Mutating a nanobody against PqqA binding protein

The target is PqqA binding protein, and the sequence used here may represent just one domain of it.

Target sequence: MAQQDIYQLRRGWRLQWEAIQGCHVILYPEGMVKLSTTAGAILEQVDGRQSVADIIATLQRRYPGAETLTDDVVQFIEEARSNGWLTVKEVHCG

The binder was a nanobody (VHH) of 123 residues. Numbering runs sequentially along each chain rather than following an antibody scheme.

Starting nanobody: QVQLVESGGGLVQAGGSLRLSCAASGSNFGINSMGWYRQAPGKERELVAAINSDGYTYYADSVKGRFTISRDNAKNTVYLQMNSLKPEDTAVYYCNFLKFRRGYIVERKGGYWGKGTPVTVSS

In silico complex, binder last:
């Protein structure tokens, strides 16, 4: 996974805030994914336009002093990709 | 073929305790995450507690401090110790496998569900 890659949610899957549960969830046909506050914040930035590097920069501005933020974003995006939650929209060459 | 059998439910007065058991058949119990769900009449099934293979736990706010999930890999069994029970805890309780990783829990609406074990807490 390159930090200049751009990701989006898999077609037919939706990110939603669940007020009763107090967290973000991903809704898919067979169920849902309940997200931590950090995972929800990361996925909120995945819009098919921002690269992984853009997402990291955005979250660093919003959460100054988050020492592990880069690692958290990279790790979560890689897990979400391997789980099939995200698809690559643009691959940056060069 | 994997089967899940819940047991240990019953009628108990408010303030009482119950211990639920979920026996799993099949291989690979020790590498899977397990959760306890409950469904009150007219409500959707909700996750109340989960435990992953590393022993990390999750609790819903409504039960935190009162319920304890644990597992015994040698017996392929997950437990839910329920203390200080309230009438609001009345529901049918189910166990199931789920994916529980740092930062997220994956829940399924469909698929296999056991019969559950009913718990009634009287005031």
């Amino acid at each position: 996974m390159a930090q200049q890659d751009i990701y989006q949610l898999r077609r037919g899957w939706r990110l939603q805030w669940e007020a009763i549960q107090g967290c973000h969830v991903i809704l898919y046909p067979e169920g849902m994914v309940k997200l931590s506050t950090t995972a929800g914040a990361i996925l909120e930035q995945v819009d098919g336009r921002q690269s992984v590097a853009d997402i990291i920069a955005t979250l660093q501005r919003r959460y100054p002093g988050a020492e592990t933020l880069t690692d958290d974003v990279v790790q979560f995006i890689e897990e979400a990709r391997s789980n099939g939650w995200l698809t690559v929209k643009e691959v940056h060459c060069g | 073929q994997v089967q899940l059998v819940e047991s240990g439910g019953g009628l108990v007065q408010a303030g009482g305790s119950l211990r639920l058991s979920c026996a799993a058949s099949g291989s690979n119990f020790g590498i899977n995450s397990m959760g306890w769900y409950r469904q009150a009449p007219g409500k959707e099934r909700e996750l109340v507690a989960a435990i992953n293979s590393d022993g990390y736990t999750y609790y819903a706010d409504s039960v935190k401090g009162r319920f304890t999930i644990s597992r015994d890999n040698a017996k392929n069994t997950v437990y839910l110790q329920m203390n200080s029970l309230k009438p609001e805890d009345t529901a049918v309780y189910y166990c199931n496998f789920l994916k529980f990783r740092r930062g997220y829990i994956v829940e399924r609406k469909g698929g296999y569900w056991g019969k559950g074990t009913p718990v009634t807490v009287s005031s």

The site centred on a target strand running through Met32, Val33 and Lys34, with Glu30 and Ser36 in the flanking loops and a helix bearing Asp72, Gln75, Phe76, Glu79 and Asn83 nearby. The nanobody's CDR3 lay along that strand, backbone to backbone. Nothing was tested at the bench, so all structures and binding effects here are computed predictions. Each step was made on the running best and compared with it.

Step 1 was R108S in CDR3, where the arginine only grazed target Tyr28, Glu30 and Gly31. The variant scored below the starting design, which stayed the running best. It could not be placed reliably on the target, a result that the arginine's faint contacts do not explain.

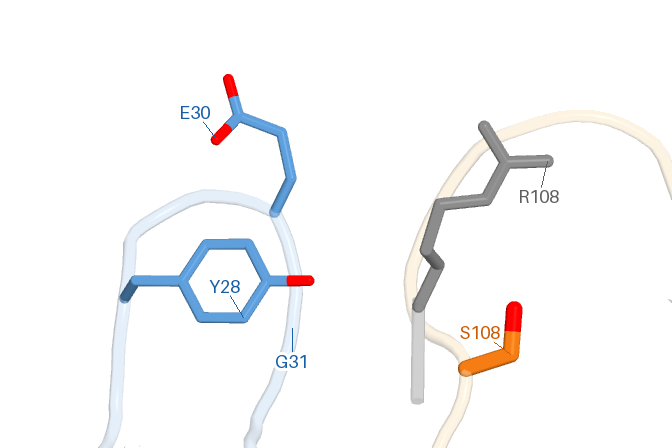
R108S overlaid on the earlier pose, with the old side chain gray, the new one orange, and target Tyr28, Glu30 and Gly31 blue. In every panel, a dashed line is a polar contact in that particular model; some don't hold up in repeat predictions, and the text doesn't count them.

Step 2 combined Y104L and I105M in CDR3. Tyr104 had rested against target Val33 and Trp85 and hydrogen-bonded to Asn83, while Ile105 paired its backbone with target Lys34. The pair was predicted to be harmful and was dropped. No dependable complex emerged. Leucine lacks both the ring and the hydroxyl of tyrosine, a plausible cause, but the methionine may have contributed too.

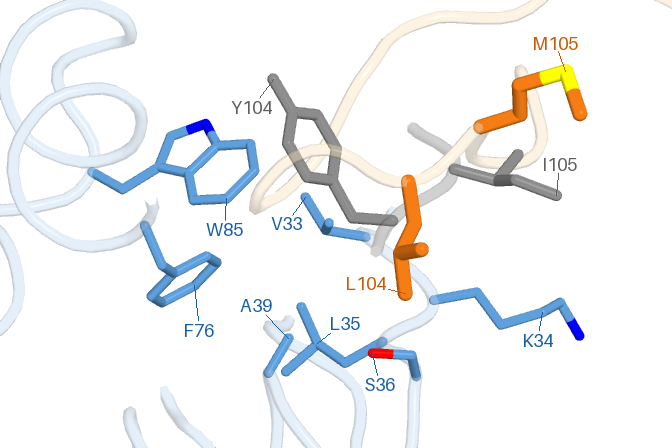
Y104L and I105M overlaid on the earlier pose, with target Val33, Lys34, Phe76 and Trp85.

Step 3, E107W, replaced a CDR3 glutamate that lay against target Lys34 and formed a salt bridge with it, while its backbone bonded to target Tyr28 and Met32. This was expected to hurt and was not kept. The binding mode became uncertain, perhaps because tryptophan is too bulky for a position so close to the target strand.

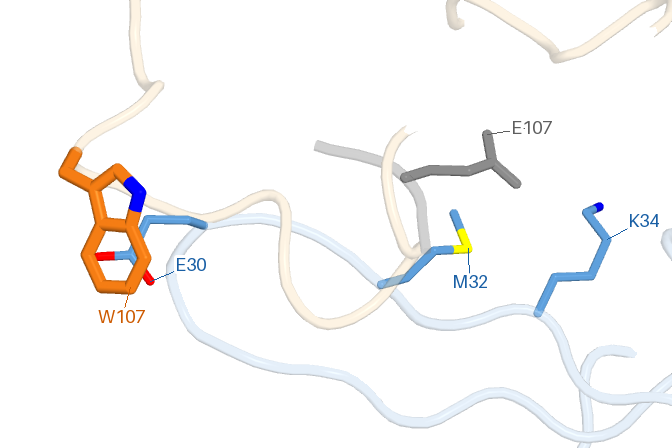
E107W overlaid on the earlier pose, beside target Glu30, Met32 and Lys34.

Step 4 brought I105Y together with G110T, both in CDR3. Ile105 made the backbone bond to target Lys34, and Gly110 just brushed target Glu30. The predicted effect was negative, so the starting design remained. With no trustworthy structure, the cause is open: position 105 lost the beta-branching that suits a strand, and position 110 lost glycine's flexibility.

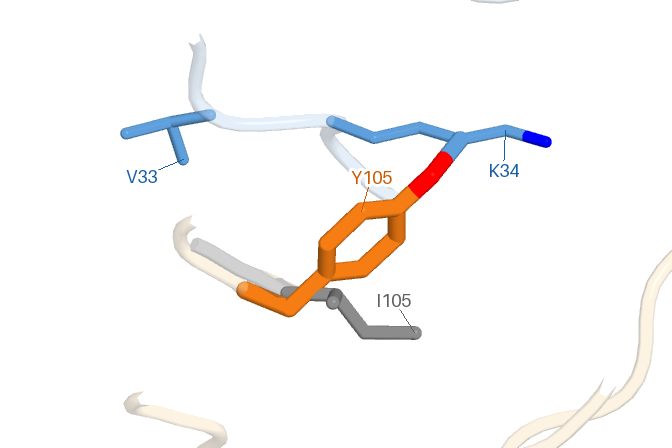
I105Y with target Val33 and Lys34.

Step 5 was G103Y, at a CDR3 glycine that hydrogen-bonded to target Ser36 through its backbone. The variant scored above the starting design and became the running best. Tyr103 retained those bonds, settled against target Asp72, Gln75 and Phe76, and hydrogen-bonded to Asp72 and Gln75. Nearby, binder Arg102 gained a salt bridge to target Asp72, and binder Tyr104 reached target Phe76. The ring probably filled unused space against the helix, giving the loop a broader hold.

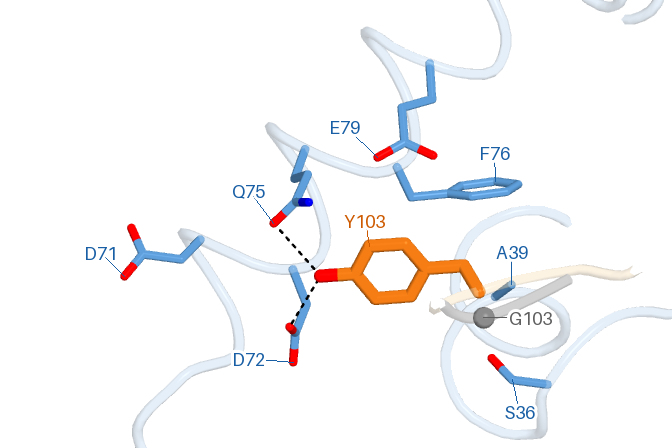
G103Y among target Ser36, Asp72, Gln75 and Phe76.

Step 6, R102K, changed the CDR3 arginine that now formed that salt bridge with target Asp72. It was predicted to be harmless but no improvement, and the arginine stayed. Lysine made only light contact with target Ser36, Asp72 and Gln75. Keeping a positive charge near the aspartate may have been enough, even without a close ion pair.

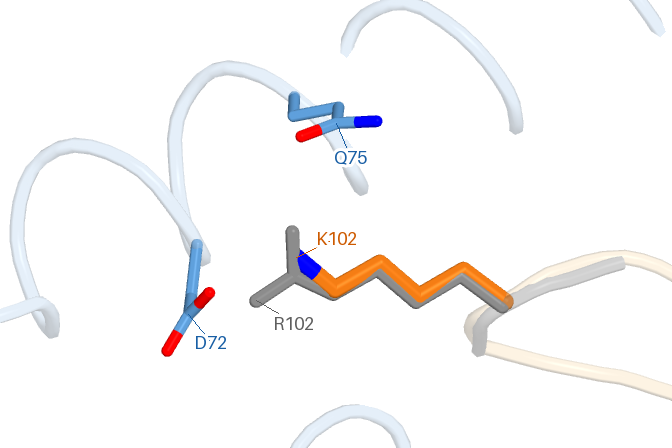
R102K beside target Asp72 and Gln75.

Step 7 paired K99Y with I105L in CDR3. Lys99 had hydrogen-bonded to target Asn83, and Ile105 to the backbone of target Lys34. The result was a far poorer predicted binder and was discarded. Its position on the target was unresolved. Either the loss of the lysine or a less strand-friendly residue at 105 could account for that.

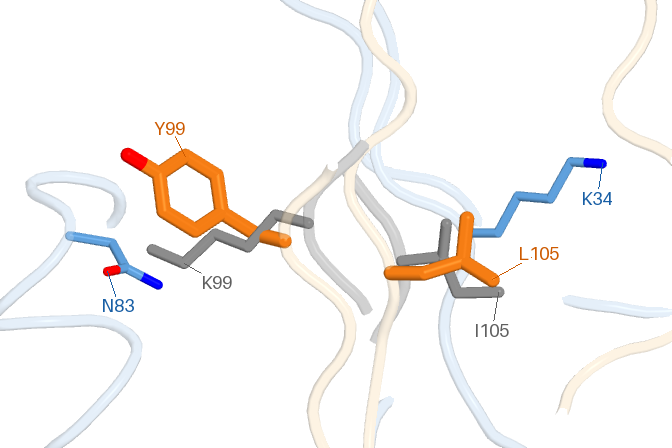
K99Y and I105L with target Lys34 and Asn83.

Step 8 was Y103D, at the tyrosine lying against target Asp72, Gln75 and Phe76. It scored below the running best, and Tyr103 was retained. Aspartate kept the backbone bonds to target Ser36 and added a side-chain bond to it, but gave up the helix contacts. Binder Tyr104 also lost its contact with target Phe76 and a hydrogen bond to Glu79. A short acid presumably cannot cover the same surface as a ring, and may be repelled by target Asp72.

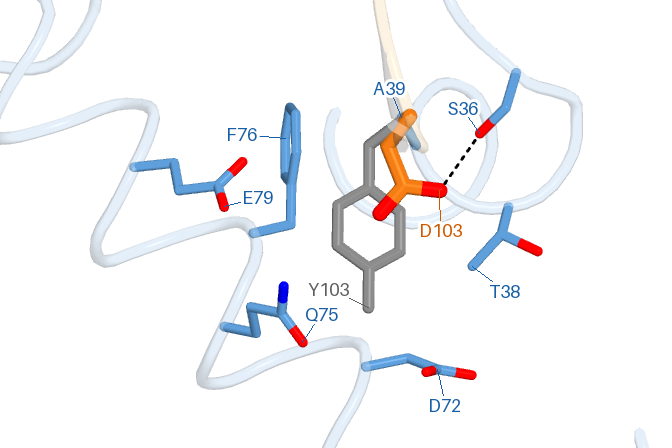
Y103D among target Ser36, Asp72, Gln75, Phe76 and Glu79.

Step 9 combined Y103F and R108H. Tyr103 had both leaned on the helix and hydrogen-bonded to target Asp72 and Gln75, whereas Arg108 skimmed target Tyr28, Glu30 and Gly31. The predicted effect was neutral, and neither was adopted. Phe103 lost the side-chain hydrogen bonds but still covered target Asp72, Gln75 and Phe76, and also touched Thr38. His108 remained peripheral. Unless the two mutations offset each other, the ring at 103 mattered more than its hydroxyl.

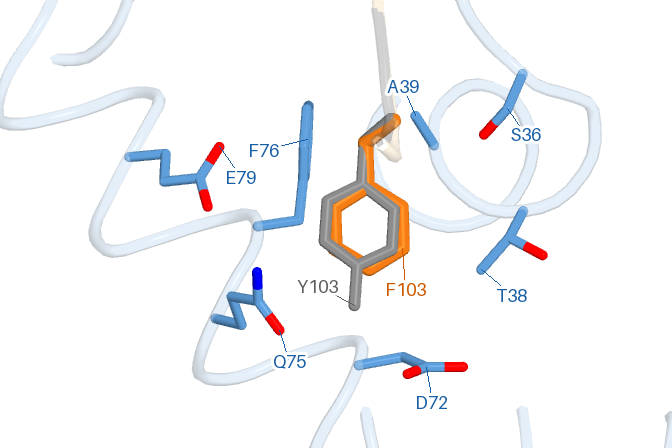
Y103F among target Thr38, Asp72, Gln75 and Phe76.

Step 10, R102Y, returned to the arginine paired with target Asp72. This mutation was predicted to be harmful and was set aside. Tyr102 made just a glancing contact with target Ser36, and binder Tyr103 lost its hydrogen bond to target Gln75. Since lysine had been tolerated, the missing positive charge is a likely explanation.

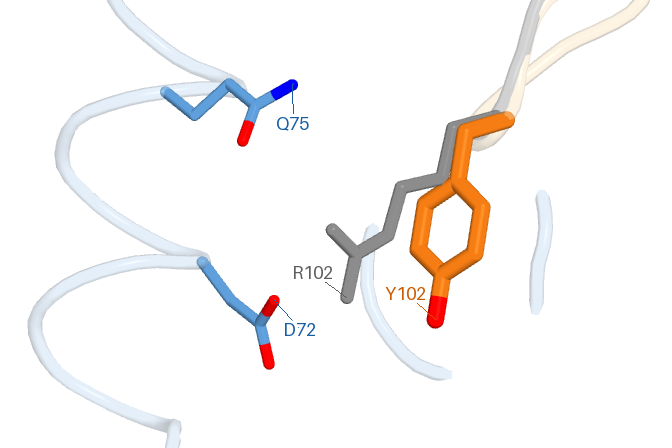
R102Y beside target Asp72 and Gln75.

Step 11 made Y58E in CDR2 and Y104F in CDR3. Tyr58 was in slight contact with target Lys34. Tyr104 sat against target Val33, Phe76, Glu79 and Trp85, with hydrogen bonds to Glu79 and Asn83. The double mutant scored far below the running best and went no further. No convincing complex was predicted. Phenylalanine cannot make the hydroxyl's bonds, which makes it a suspect, but the glutamate's effect was not separated out.

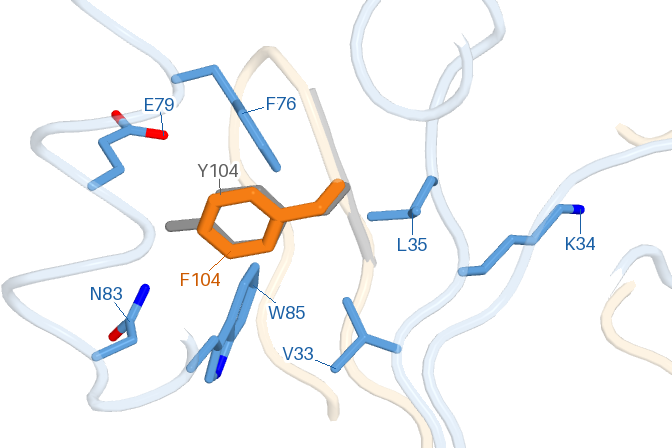
Y104F among target Val33, Phe76, Glu79, Asn83 and Trp85.

Step 12 was R102M, again at the partner of target Asp72. It was expected to hurt badly, so Arg102 stayed. The nanobody had no well-defined placement. Methionine is long and flexible like lysine but uncharged, which again points to charge, although the contacts do not say why it fared even worse than tyrosine.

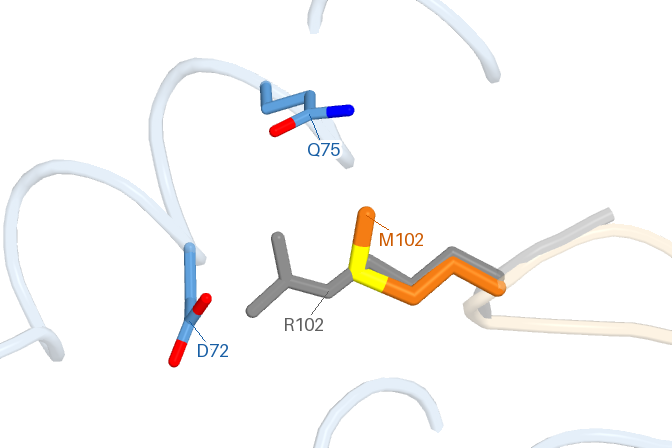
R102M beside target Asp72 and Gln75.

Step 13 changed Tyr104 alone, with Y104V, at the ring lodged among target Val33, Phe76, Glu79 and Trp85. The predicted effect was strongly negative, and the tyrosine was kept. The complex could not be modelled with any certainty. Valine is probably too short to fill that space, and it has no polar group for target Glu79 or Asn83.

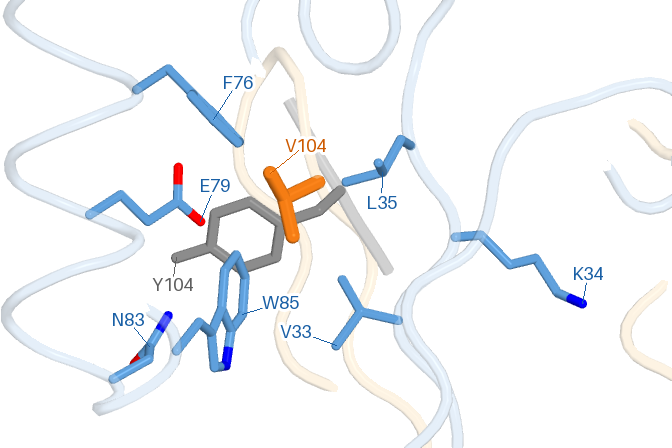
Y104V among target Val33, Phe76, Glu79, Asn83 and Trp85.

Step 14 combined R102K and E107V. Arg102 formed a salt bridge with target Asp72. Glu107 formed one with target Lys34, besides its backbone bonds to target Tyr28 and Met32. This was a better predicted binder, and both mutations entered the running best. Lys102 made the salt bridge this time, while Val107 kept the backbone bond to Met32 and nestled against Met32 and Lys34. Because R102K alone had been neutral, valine was the likelier source of the gain. A compact, beta-branched side chain may suit this strand in a way that tryptophan did not.

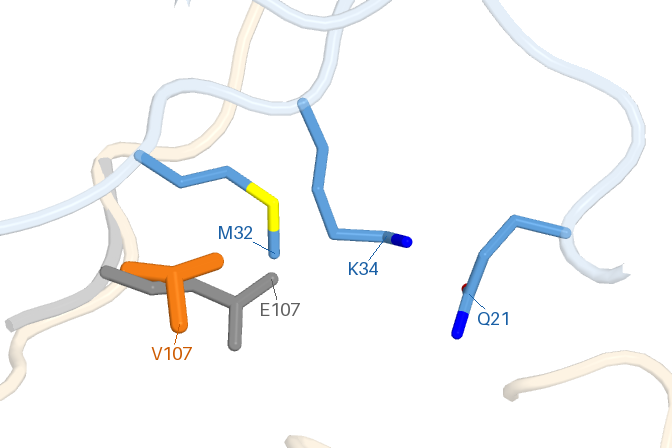
E107V with target Gln21, Met32 and Lys34.

Step 15 was Y58D, at the CDR2 tyrosine that by now rested against target Lys34. It was predicted to be helpful and was carried forward. Asp58 formed a salt bridge with Lys34, and binder Tyr59 gained a backbone hydrogen bond to the same lysine, though binder Val107 lost contact with it. The lysine had been left without its acidic partner in step 14, and CDR2 apparently supplied a replacement. The earlier Y58E came with Y104F and with Glu107 still present, so it was no fair test of an acid here.

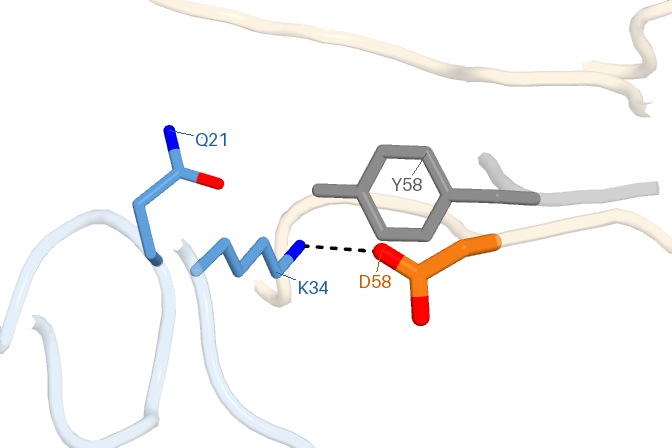
Y58D with target Gln21 and Lys34.

Step 16 paired Y103F with V107E. Tyr103 covered target Asp72, Gln75 and Phe76 and hydrogen-bonded to the first two, while Val107 lay against target Met32. Together they scored far below the running best, and both were rejected. Phe103 kept its surface contacts without the side-chain hydrogen bonds. Glu107 retained only the backbone bond to Met32, and binder Tyr59 lost its bond to target Lys34. Phenylalanine had seemed tolerable in step 9, so suspicion falls on the glutamate, which regained no salt bridge now that binder Asp58 was present. The two were not tested separately in this background.

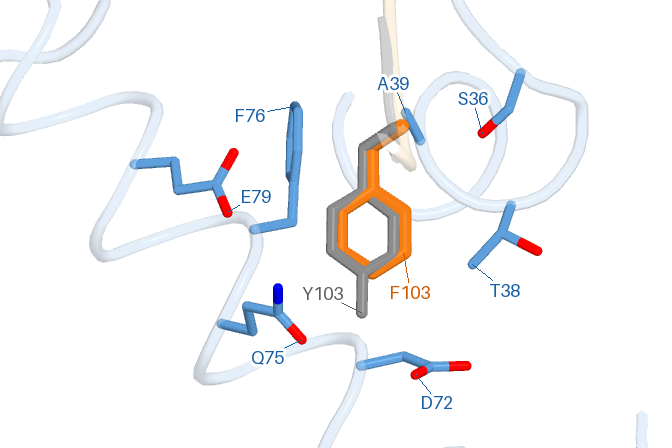
Y103F with target Ser36, Asp72, Gln75 and Phe76.

Step 17, R108N, revisited the arginine on the fringe of target Tyr28, Glu30 and Gly31. It was expected neither to help nor to hurt, and Arg108 remained. Asparagine made a hydrogen bond to target Tyr28, evidently with little net benefit. Histidine had also appeared acceptable here, while serine had fared poorly in the starting design, and the contacts offer no simple rule for that.

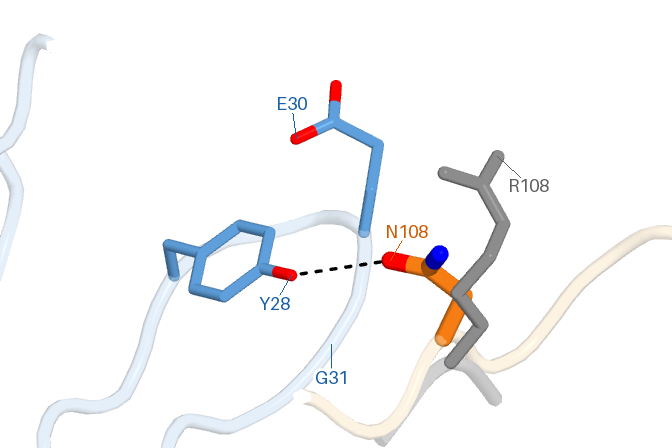
R108N beside target Tyr28, Glu30 and Gly31.

Step 18 was V106I, at a CDR3 valine touching target Val33 and Trp85. The variant scored level with the running best and was not taken up. Isoleucine contacted the same residues, suggesting that this hydrophobic patch accepts either branched side chain and gains little from an extra carbon.

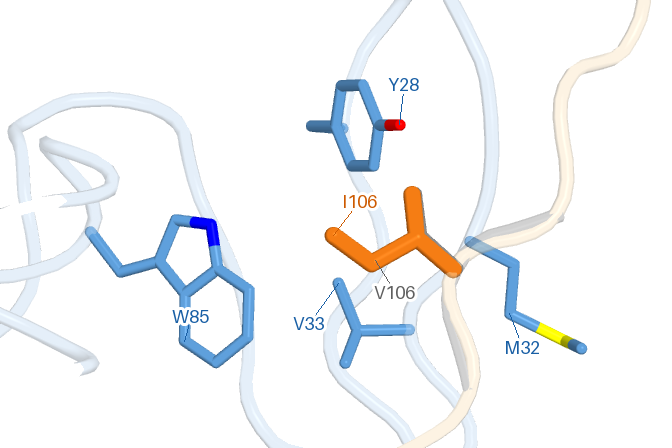
V106I with target Tyr28, Met32, Val33 and Trp85.

Step 19, Y104K, replaced the tyrosine that lay against target Val33, Glu79 and Trp85 and hydrogen-bonded to Glu79 and Asn83. It was predicted to be very harmful, leaving the running best unchanged. No reliable binding mode was found. Lysine could in principle pair with Glu79, but it probably cannot stand in for a flat ring against Val33 and Trp85.

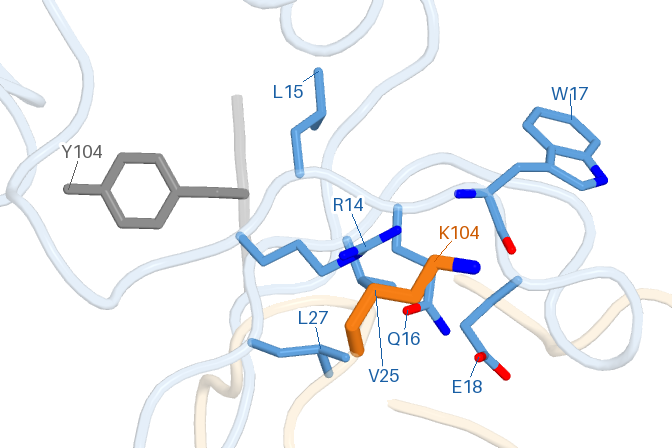
Y104K overlaid on the earlier pose, with target residues including Arg14, Gln16, Trp17 and Glu18.

The overall best was the design from step 15, carrying Y58D, R102K, G103Y and E107V. It was a far better predicted binder than the start, with a confidently modelled interface. That interface also included the nanobody's framework, where the Leu47 backbone bonded to target Gln21 and Asp61 lay against target Gln21 and Gly22.

Final nanobody: QVQLVESGGGLVQAGGSLRLSCAASGSNFGINSMGWYRQAPGKERELVAAINSDGYTDYADSVKGRFTISRDNAKNTVYLQMNSLKPEDTAVYYCNFLKFRKYYIVVRKGGYWGKGTPVTVSS

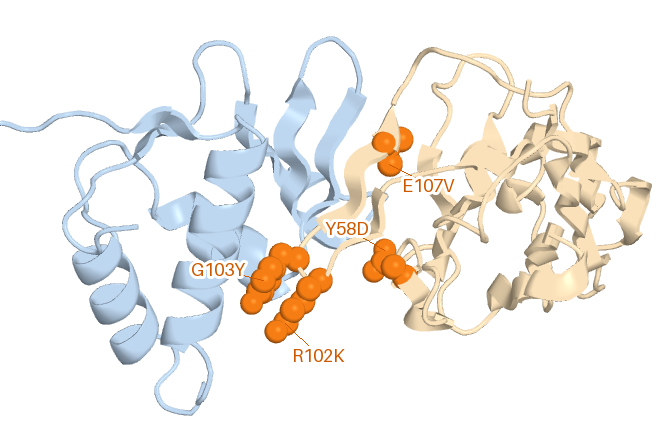
The final complex, with the target pale blue, the nanobody pale orange and the side chains that differ from the start shown as orange spheres.

For this target, the predictions favor a CDR3 that pairs its backbone with target Ser36, Lys34, Met32 and Glu30 through binder positions 103, 105, 107 and 109. On that frame they favor an aromatic ring at 103 against the helix, with tyrosine the best supported, and tyrosine at 104 to cover target Val33 and Trp85 while bonding to Glu79 and Asn83. Position 106 takes valine or isoleucine, and 107 appears to prefer valine against target Met32. The favored charges are arginine or lysine at 102, near target Asp72, and aspartate at 58, facing target Lys34.

The predictions argue against replacing Tyr104, removing the charge at 102, or putting aspartate at 103, tryptophan at 107 or serine at 108. Glutamate at 107 also looks unfavorable once Asp58 is in place. Ile105 is safest left alone, since every variant that changed it lost ground, although each carried another mutation that could have been responsible.